# Side-chain replacements in a nanobody against a hemerythrin-like protein

A surface of helices and loops, mixing apolar patches with charged side chains and exposed backbone, asks a binder to cover hydrocarbon without stranding polar groups. The target here, a hemerythrin-like domain-containing protein from Pseudomonadota, presents such a surface to a nanobody. All structures, and all verdicts on whether a replacement strengthens, weakens or maintains binding, come from computation rather than measurement.

Target sequence: MTRHSALQTIRDEHASLAAMLQSMRLMVQKGPGDNRRQFFDVLRGMLFYIDEFPERLHHPKESNLLFPKVVKLAPKVMGAVDKLERDHMRSEKAARDLQHLLLAWDLLGPSRRTEFEEAIGQYIDAYLEHMNLEENVILPEAERCFSDDDWRLLNEAFAENADPLTGHYRPAEAYERLFSLIVTRAPAPIGLG

Starting nanobody: QVQLVESGGGLVQPGGSLRLSCVASGFTFSSGDFLIDGWFRQAPGKEREGLSRITSGPGGTTSYSDSVKGRFTISRDNAKNTVYLQMNSLKPEDTAVYYCARYVIRGATGGVTLYWGQGTQVTVSS

Predicted structure:
């Protein structure tokens, strides 16, 4: 395990999430096709996954550990961190709003499709931009400024995520069905579908 | 110049085995880049079908389609920059052109570049 393993974990989690977001975009562009039930099941699973890993595990560790320390040690990035914190707050609500919009499309029919498509497109774009800002502005400063003790804390905290989509962990038993649904049914790059 | 080159295809009897190789060359990576390597096949008149994938890093996670699970095994040798597909218990339905693919995910921007090999023919016939 490297001294800065949290950096690799963050980048791995960002890259796997980016792959999943691209697969979601492709699914929405193509639409339900012949297997309508599978389409909605897979999309619901992907949005739920985002709630259970990025939103629940990744973002709080950034907000509670990474961001406060980097602002303290490198105040010049305060504006970027402020934007990233606002993004985290908006992302949680947006993910829940998308689940509602997807359910509305599924249950009430095509009249609700456009609203979902617009919302998820904006969500994907914003998320990709968010992760890009973190990797290009925040992580370099952390790498420059953080002490060995700072890295020890971050390494332990991010290792707890154990996100199976990064390819380094088996899914916990409770998540086996969710993980399998995504990686076997979603289209490339994240899945085989 | 980046390249994926498959080999190991050919004619085999039902129940037989083949091992496909995909040698990757010319790729350069930055910290935070993520790889998903996969095998796909396309039979005449059918859509391309995803068979298996393996993610980057030691002990990369593997996944299989239902049509090949239990019969096919994907693996990677990073020192040789090679991805393998071990195909056992082959059936006439497995006859297809087999392609390896590499998805390179470039950091958090989510830029995804897809590379394909040229394909190798596998024919399962008595």
């Amino acid at each position: 395990m490297t001294r800065h393993s949290a950096l690799q974990t963050i980048r791995d989690e960002h890259a796997s999430l980016a792959a999943m977001l691209q697969s979601m975009r492709l699914m929405v562009q193509k639409g339900p096709g012949d297997n309508r039930r599978q389409f909605f099941d897979v999309l619901r699973g992907m949005l739920f996954y985002i709630d259970e890993f990025p939103e629940r595990l990744h973002h709080p560790k950034e907000s509670n550990l990474l961001f406060p320390k980097v602002v303290k040690l490198a105040p010049k990035v305060m504006g970027a961190v402020d934007k990233l914190e606002r993004d985290h707050m908006r992302s949680e609500k947006a993910a829940r709003d998308l689940q509602h919009l997807l359910l509305a499309w599924d249950l009430l029919g095509p009249s609700r499709r456009t609203e979902f498509e617009e919302a998820i497109g904006q969500y994907i774009d914003a998320y990709l931009e968010h992760m890009n800002l973190e990797e290009n502005v925040i992580l370099p400063e952390a790498e420059r400024c953080f002490s060995d003790d700072d890295w020890r804390l971050l390494n332990e905290a991010f290792a707890e995520n154990a996100d199976p989509l990064t390819g380094h962990y088996r899914p916990a038993e409770a998540y086996e069905r969710l993980f399998s649904l995504i990686v076997t049914r979603a289209p490339a790059p994240i899945g085989l579908g | 110049q980046v390249q994926l080159v498959e080999s190991g295809g050919g004619l085999v009897q039902p129940g037989g085995s083949l091992r496909l190789s995909c040698v990757a060359s010319g790729f350069t990576f930055s910290s935070g880049d993520f790889l998903i390597d996969g095998w796909f096949r396309q039979a005449p008149g059918k859509e391309r079908e995803g068979l298996s994938r393996i993610t980057s890093g030691p002990g990369g996670t593997t996944s299989y389609s239902d049509s090949v699970k239990g019969r096919f095994t994907i693996s990677r040798d990073n020192a040789k920059n090679t991805v393998y597909l071990q195909m056992n218990s082959l059936k006439p339905e497995d006859t297809a052109v087999y392609y390896c693919a590499r998805y390179v995910i470039r950091g958090a921007t989510g830029g995804v570049t897809l590379y394909w090999g040229q394909g190798t023919q596998v024919t399962v016939s008595s």

Numbering is sequential along each chain and follows no antibody scheme. Each round modifies the template, meaning the best design so far, and is compared with it.

## CDR3 against the helices

Round 1 makes the replacement G110L, and the predicted effect is strongly positive. The binder's Gly110 forms a backbone hydrogen bond to target Gln22, whereas Leu110 rests against target Leu128. Glycine has no side chain to cover this apolar spot, so the gain plausibly comes from burying hydrophobic surface. G110L enters the template.

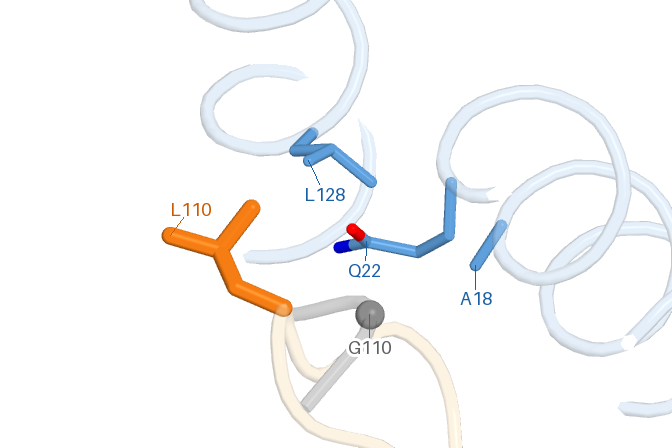
G110L beside target Ala18, Gln22 and Leu128, with the old residue in gray, the new in orange and the target's residues in blue. Dashes in these pictures mark polar contacts in a single prediction; the text follows the consensus of the predictions, so the two can differ.

## CDR1 and CDR2 along the loops and neighboring helices

In round 2, G60P in CDR2 has a negative predicted effect. Glycine and proline both only graze target Gly167, so the contacts do not explain the loss. Proline's ring may restrict the backbone in a way that suits this position poorly. The template keeps Gly60.

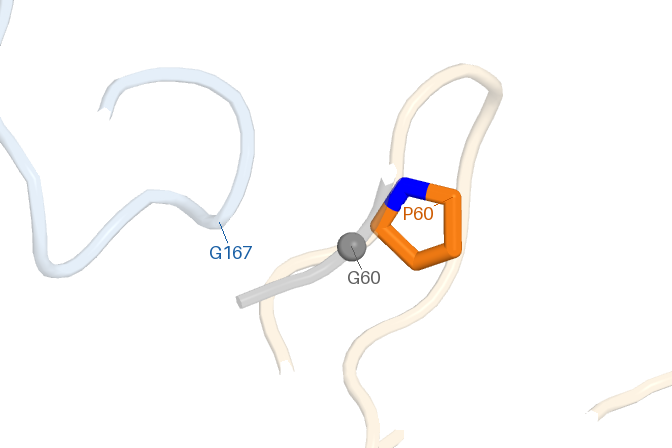
G60P beside target Gly167.

Round 3 tests S31Y in CDR1, with a neutral predicted effect. Ser31 lies just within reach of target Gln8, and the tyrosine finds no lasting partner. The larger side chain apparently adds nothing at this edge of the interface, and it is not retained.

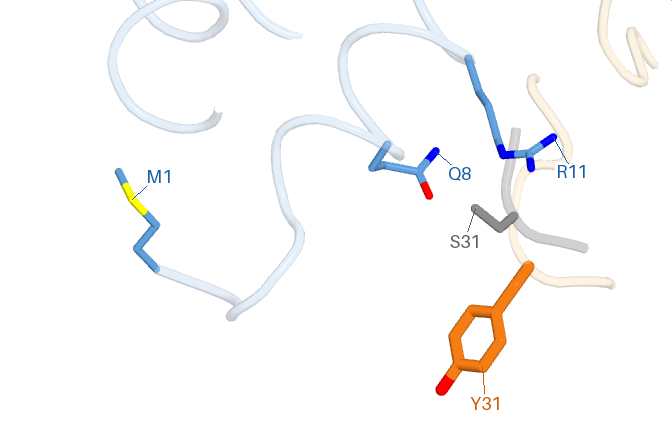
S31Y with target Met1, Gln8 and Arg11.

Round 4 combines I36F in CDR1 with R53N in CDR2, and the predicted effect is strongly negative. Ile36 only brushes target Pro189 and Ile190, while Phe36 lies against Ala188, Pro189 and Gly191. Arg53 contacts target Val183 and Leu192 and hydrogen-bonds to the Ile190 backbone, but the shorter Asn53 keeps only Leu192.

Contacts also shift elsewhere: binder Ile105 and Leu110 gain helical partners, while Phe34, Ala108 and Val112 lose target Thr166, Met131 and Pro189, respectively. Losing the arginine is a plausible cause, although this round cannot separate the two replacements. Neither is kept.

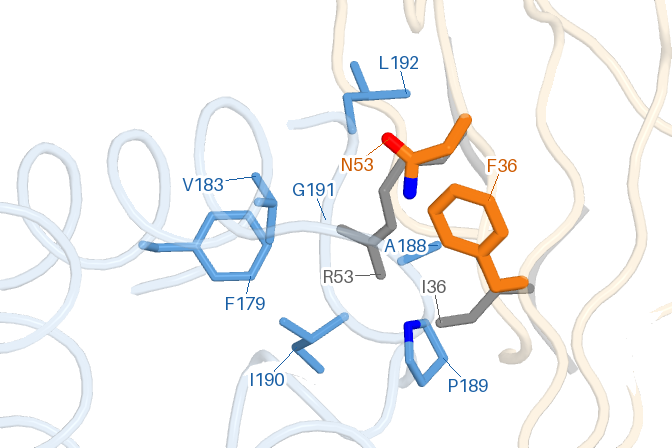
I36F and R53N with target Phe179, Val183 and the loop from Ala188 to Leu192.

Round 5 makes R53M alone, and its predicted effect is also strongly negative. The variant cannot be placed reliably on the target, so its contacts are unknown. Methionine is long and flexible but lacks arginine's hydrogen-bond donors and charge. Together with the asparagine variant, this suggests that position 53 needs both reach and a polar tip for the backbone of target Ile190. Arg53 stays.

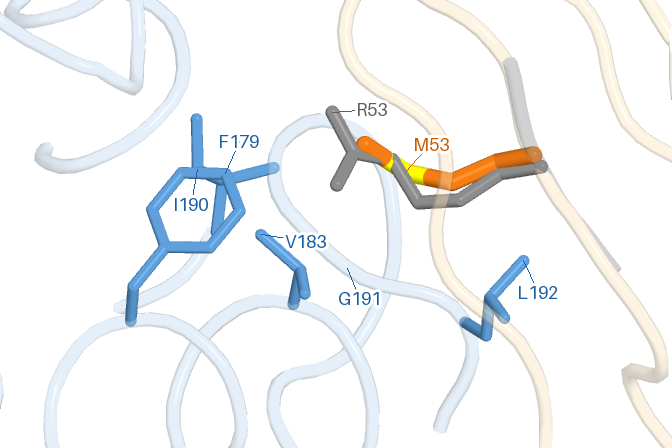
R53M with target Phe179, Val183, Ile190, Gly191 and Leu192.

For F34I in CDR1, round 6 returns a negative predicted effect. Phe34 spans target Ala15, Ser16 and Thr166, whereas Ile34 touches Asp12 and Ala15. In CDR3, Leu110 gains target His14 and Met131 as Ala108 loses Met131. The aromatic ring probably bridges two helical segments that the shorter, branched isoleucine cannot reach together. The template retains Phe34.

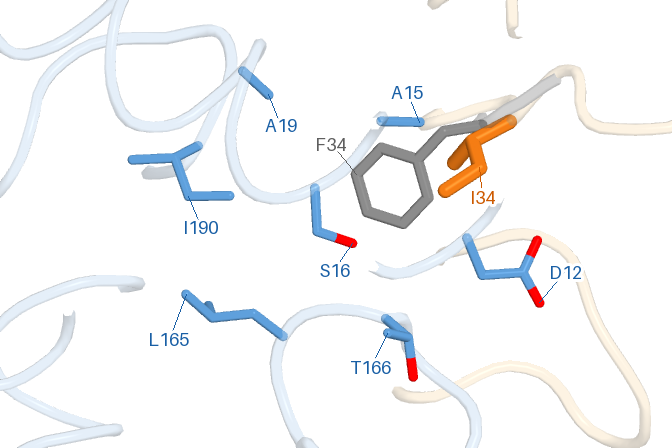
F34I among target residues including Asp12, Ala15, Ser16 and Thr166.

## The CDR3 edge near target Leu128

Round 7 introduces T109V, and the predicted effect is negative. Thr109 makes marginal contact with target Leu128. Valine, similar in shape but without the hydroxyl, sits against the polar Asn132 of the target, and binder Phe34 loses its contacts with Ala15 and Ser16. Either the polarity mismatch or the disturbance of CDR1 could be responsible. Thr109 remains.

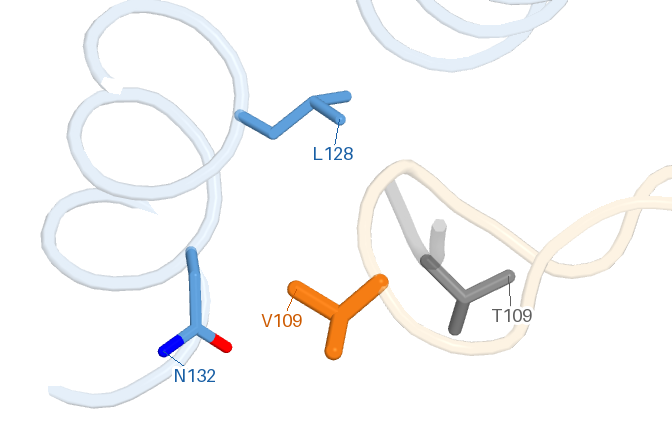
T109V beside target Leu128 and Asn132.

## CDR2 at the Gly167 loop of the target, and positions off the interface

In round 8, the predicted effect of P58G is positive. Both residues only skim target His168, so direct contacts offer no explanation. Glycine may let CDR2 settle more easily in this particular template. The replacement is carried forward.

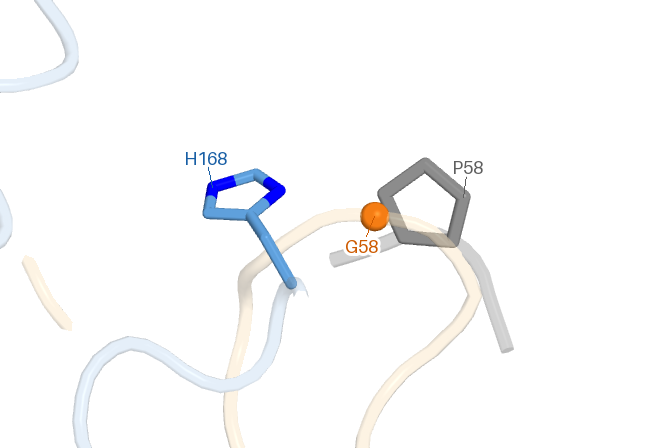
P58G beside target His168.

Round 9 pairs T61S in CDR2 with L114A in CDR3, for a positive predicted effect. Thr61 lies against target Gly167 and hydrogen-bonds to its backbone, while Ser61 keeps the contact without the hydrogen bonding. Neither leucine nor alanine at position 114 engages the target consistently. These contacts do not account for the gain, and neither replacement can be credited alone. Both join the template.

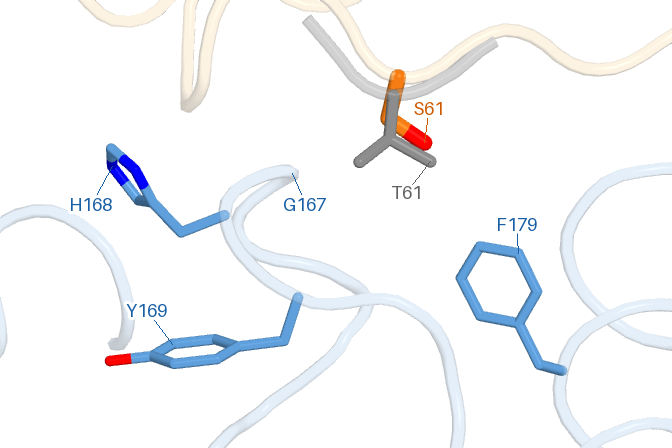
T61S with target Gly167, His168, Tyr169 and Phe179.

L35I in CDR1, tested in round 10, is neutral in its predicted effect. Neither isomer holds a contact with the target, which fits the tolerance of this conservative exchange. The template keeps Leu35.

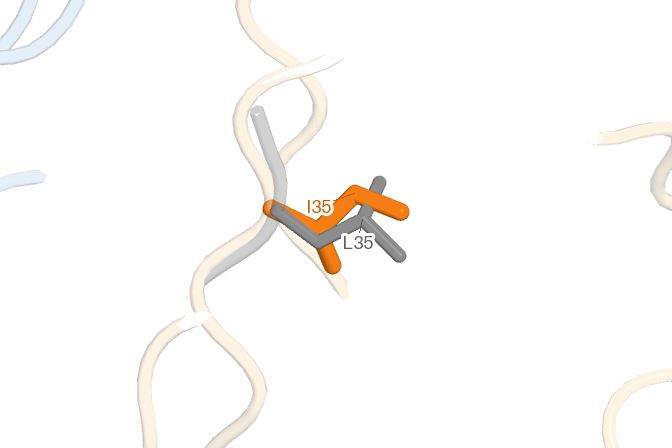
L35I, with no target residue near enough to be drawn.

## CDR3 and CDR1 at the polar helical rim

Round 11 brings A108D, with a positive predicted effect. Ala108 touches target Met131 and forms a backbone hydrogen bond to Glu135, whereas Asp108 forms one to Asn136. Binder Ser31 gains a hydrogen bond to target Arg11, Leu110 reaches target His14, and Thr109 now bonds to target Asn132 through the backbone. The aspartate makes no salt bridge, so the benefit may lie in this wider reseating of the loops. A108D is adopted.

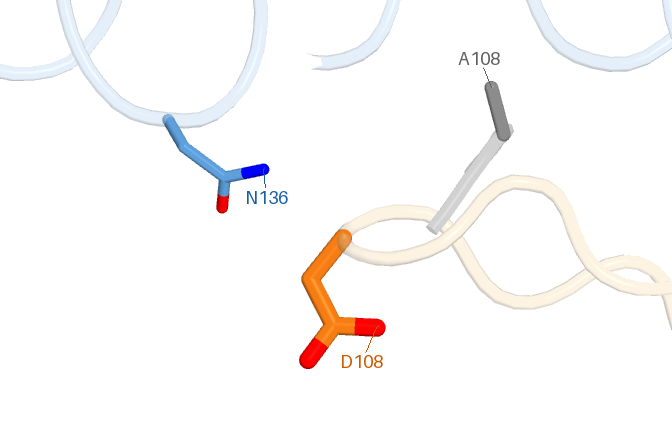
A108D beside target Asn136, with the old binder superimposed on the new pose.

Round 12 examines G107Y, whose predicted effect is neutral. Gly107 scarcely meets target Glu135, while Tyr107 hydrogen-bonds to target Gln8 and Asp12 and leans on Arg11 and Ala15. Binder Phe34 gains target Asp12, but Ser31 loses its bond to Arg11. That loss, or the cost of stripping water from polar groups, may offset the new contacts. The template is unchanged.

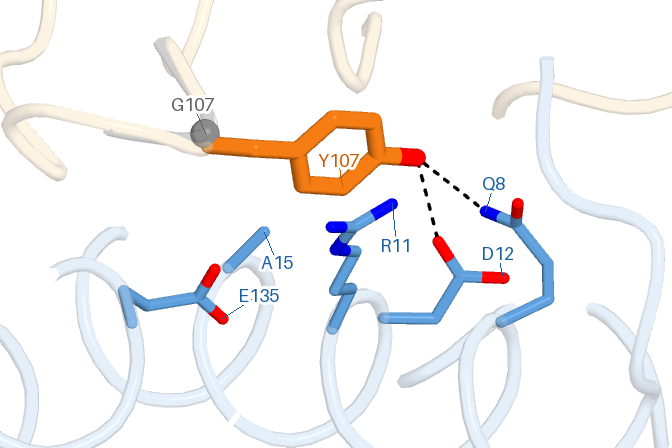
G107Y with target Gln8, Arg11, Asp12, Ala15 and Glu135.

With S31E in round 13, the predicted effect is again neutral. The hydrogen bond to target Arg11 becomes a salt bridge, but the new carboxylate also sits near target Glu143. Binder Leu110 and Val112 lose target Ala18 and Gln22, respectively. Repulsion and lost packing plausibly cancel the attraction, and Ser31 stays.

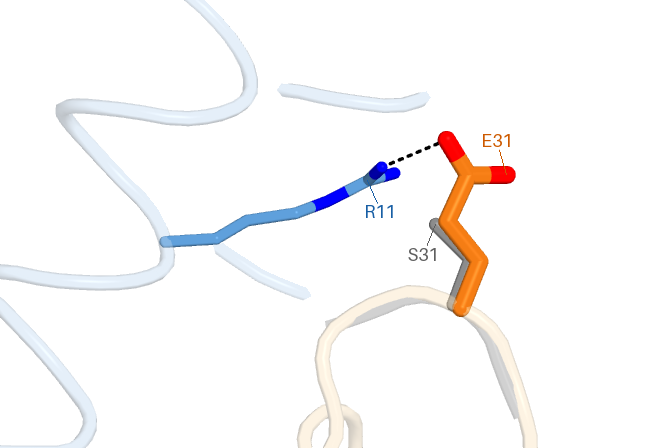
S31E beside target Arg11.

## CDR2 around target His168

Round 14 restores proline through G58P, with a neutral predicted effect. In this template Gly58 forms a backbone hydrogen bond to target His168, and Pro58 has no persistent contact. The advantage of glycine in round 8 therefore seems to depend on the surrounding sequence, and this bond appears dispensable. Gly58 remains in place.

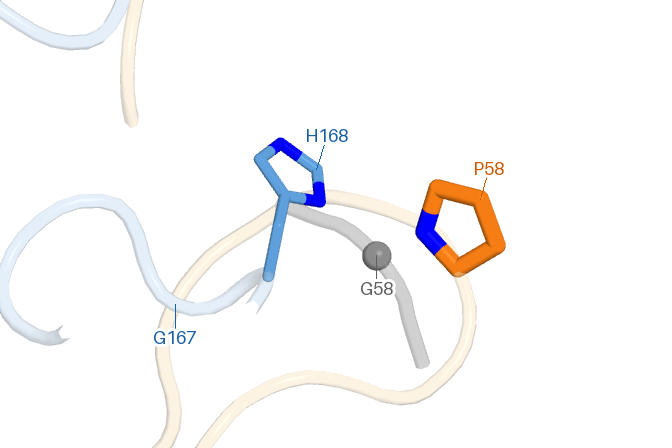
G58P with target Gly167 and His168.

Round 15 tests G60V, and the predicted effect is neutral. Gly60 lightly touches target Gly167, while Val60 contacts His168, Tyr169 and Arg170. Binder Thr55 gains a hydrogen bond to the target's Thr166 backbone and Phe34 gains Asp12, but Gly58 loses its bond to His168. Since valine is tolerated, the penalty in round 2 more likely reflects proline's backbone constraints than a lack of room. The replacement is not kept.

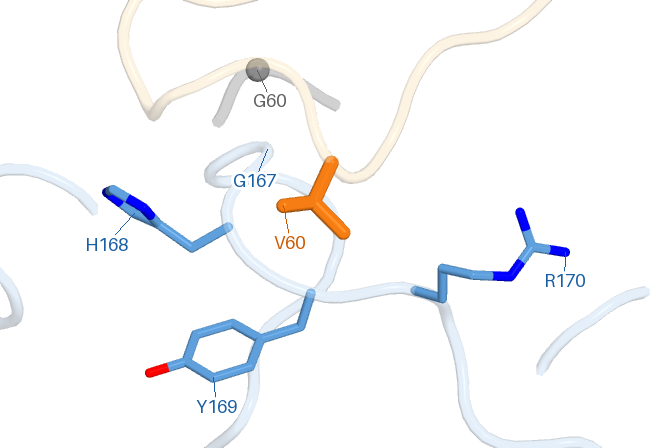
G60V with target Gly167, His168, Tyr169 and Arg170, with the old binder superimposed on the new pose.

## The whole interface

The best design of the series carries P58G, T61S, A108D, G110L and L114A. Their combined predicted effect relative to the start is strongly positive, and the interface is modelled with confidence.

Final nanobody: QVQLVESGGGLVQPGGSLRLSCVASGFTFSSGDFLIDGWFRQAPGKEREGLSRITSGGGGSTSYSDSVKGRFTISRDNAKNTVYLQMNSLKPEDTAVYYCARYVIRGDTLGVTAYWGQGTQVTVSS

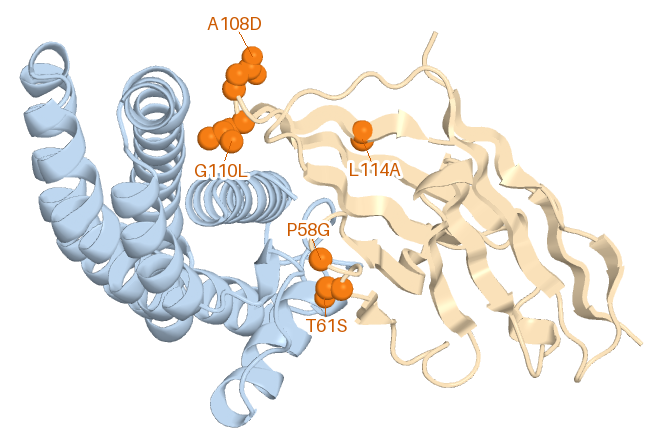
The final complex, with the target in pale blue, the binder in pale orange and the side chains that differ from the start as orange spheres.

The predictions favor a binder that holds both the helices and the loop near the target's C-terminus. They favor leucine at position 110, which in the final model covers target His14, Ala18 and Met131, and an aromatic ring at 34 across target Ala15, Ser16 and Thr166. At 53 they favor arginine, which lies along target Val183 and Leu192 and bonds to the Ile190 backbone. The modelled interface also includes apolar contacts from binder Tyr103, Ile105 and Val112 and a salt bridge from Asp66 to target Arg185, none of which is tested by replacement.

Around these positions, the predictions prefer aspartate to alanine at 108 and threonine to valine at 109, and they favor Ser61 and Ala114 as a pair. Glycine at 58 helps in only one of the settings tested. They argue against asparagine or methionine at 53, isoleucine at 34 and proline at 60. The larger side chains tried at 31 and 107, like valine at 60, bring no predicted gain in binding even where they add contacts.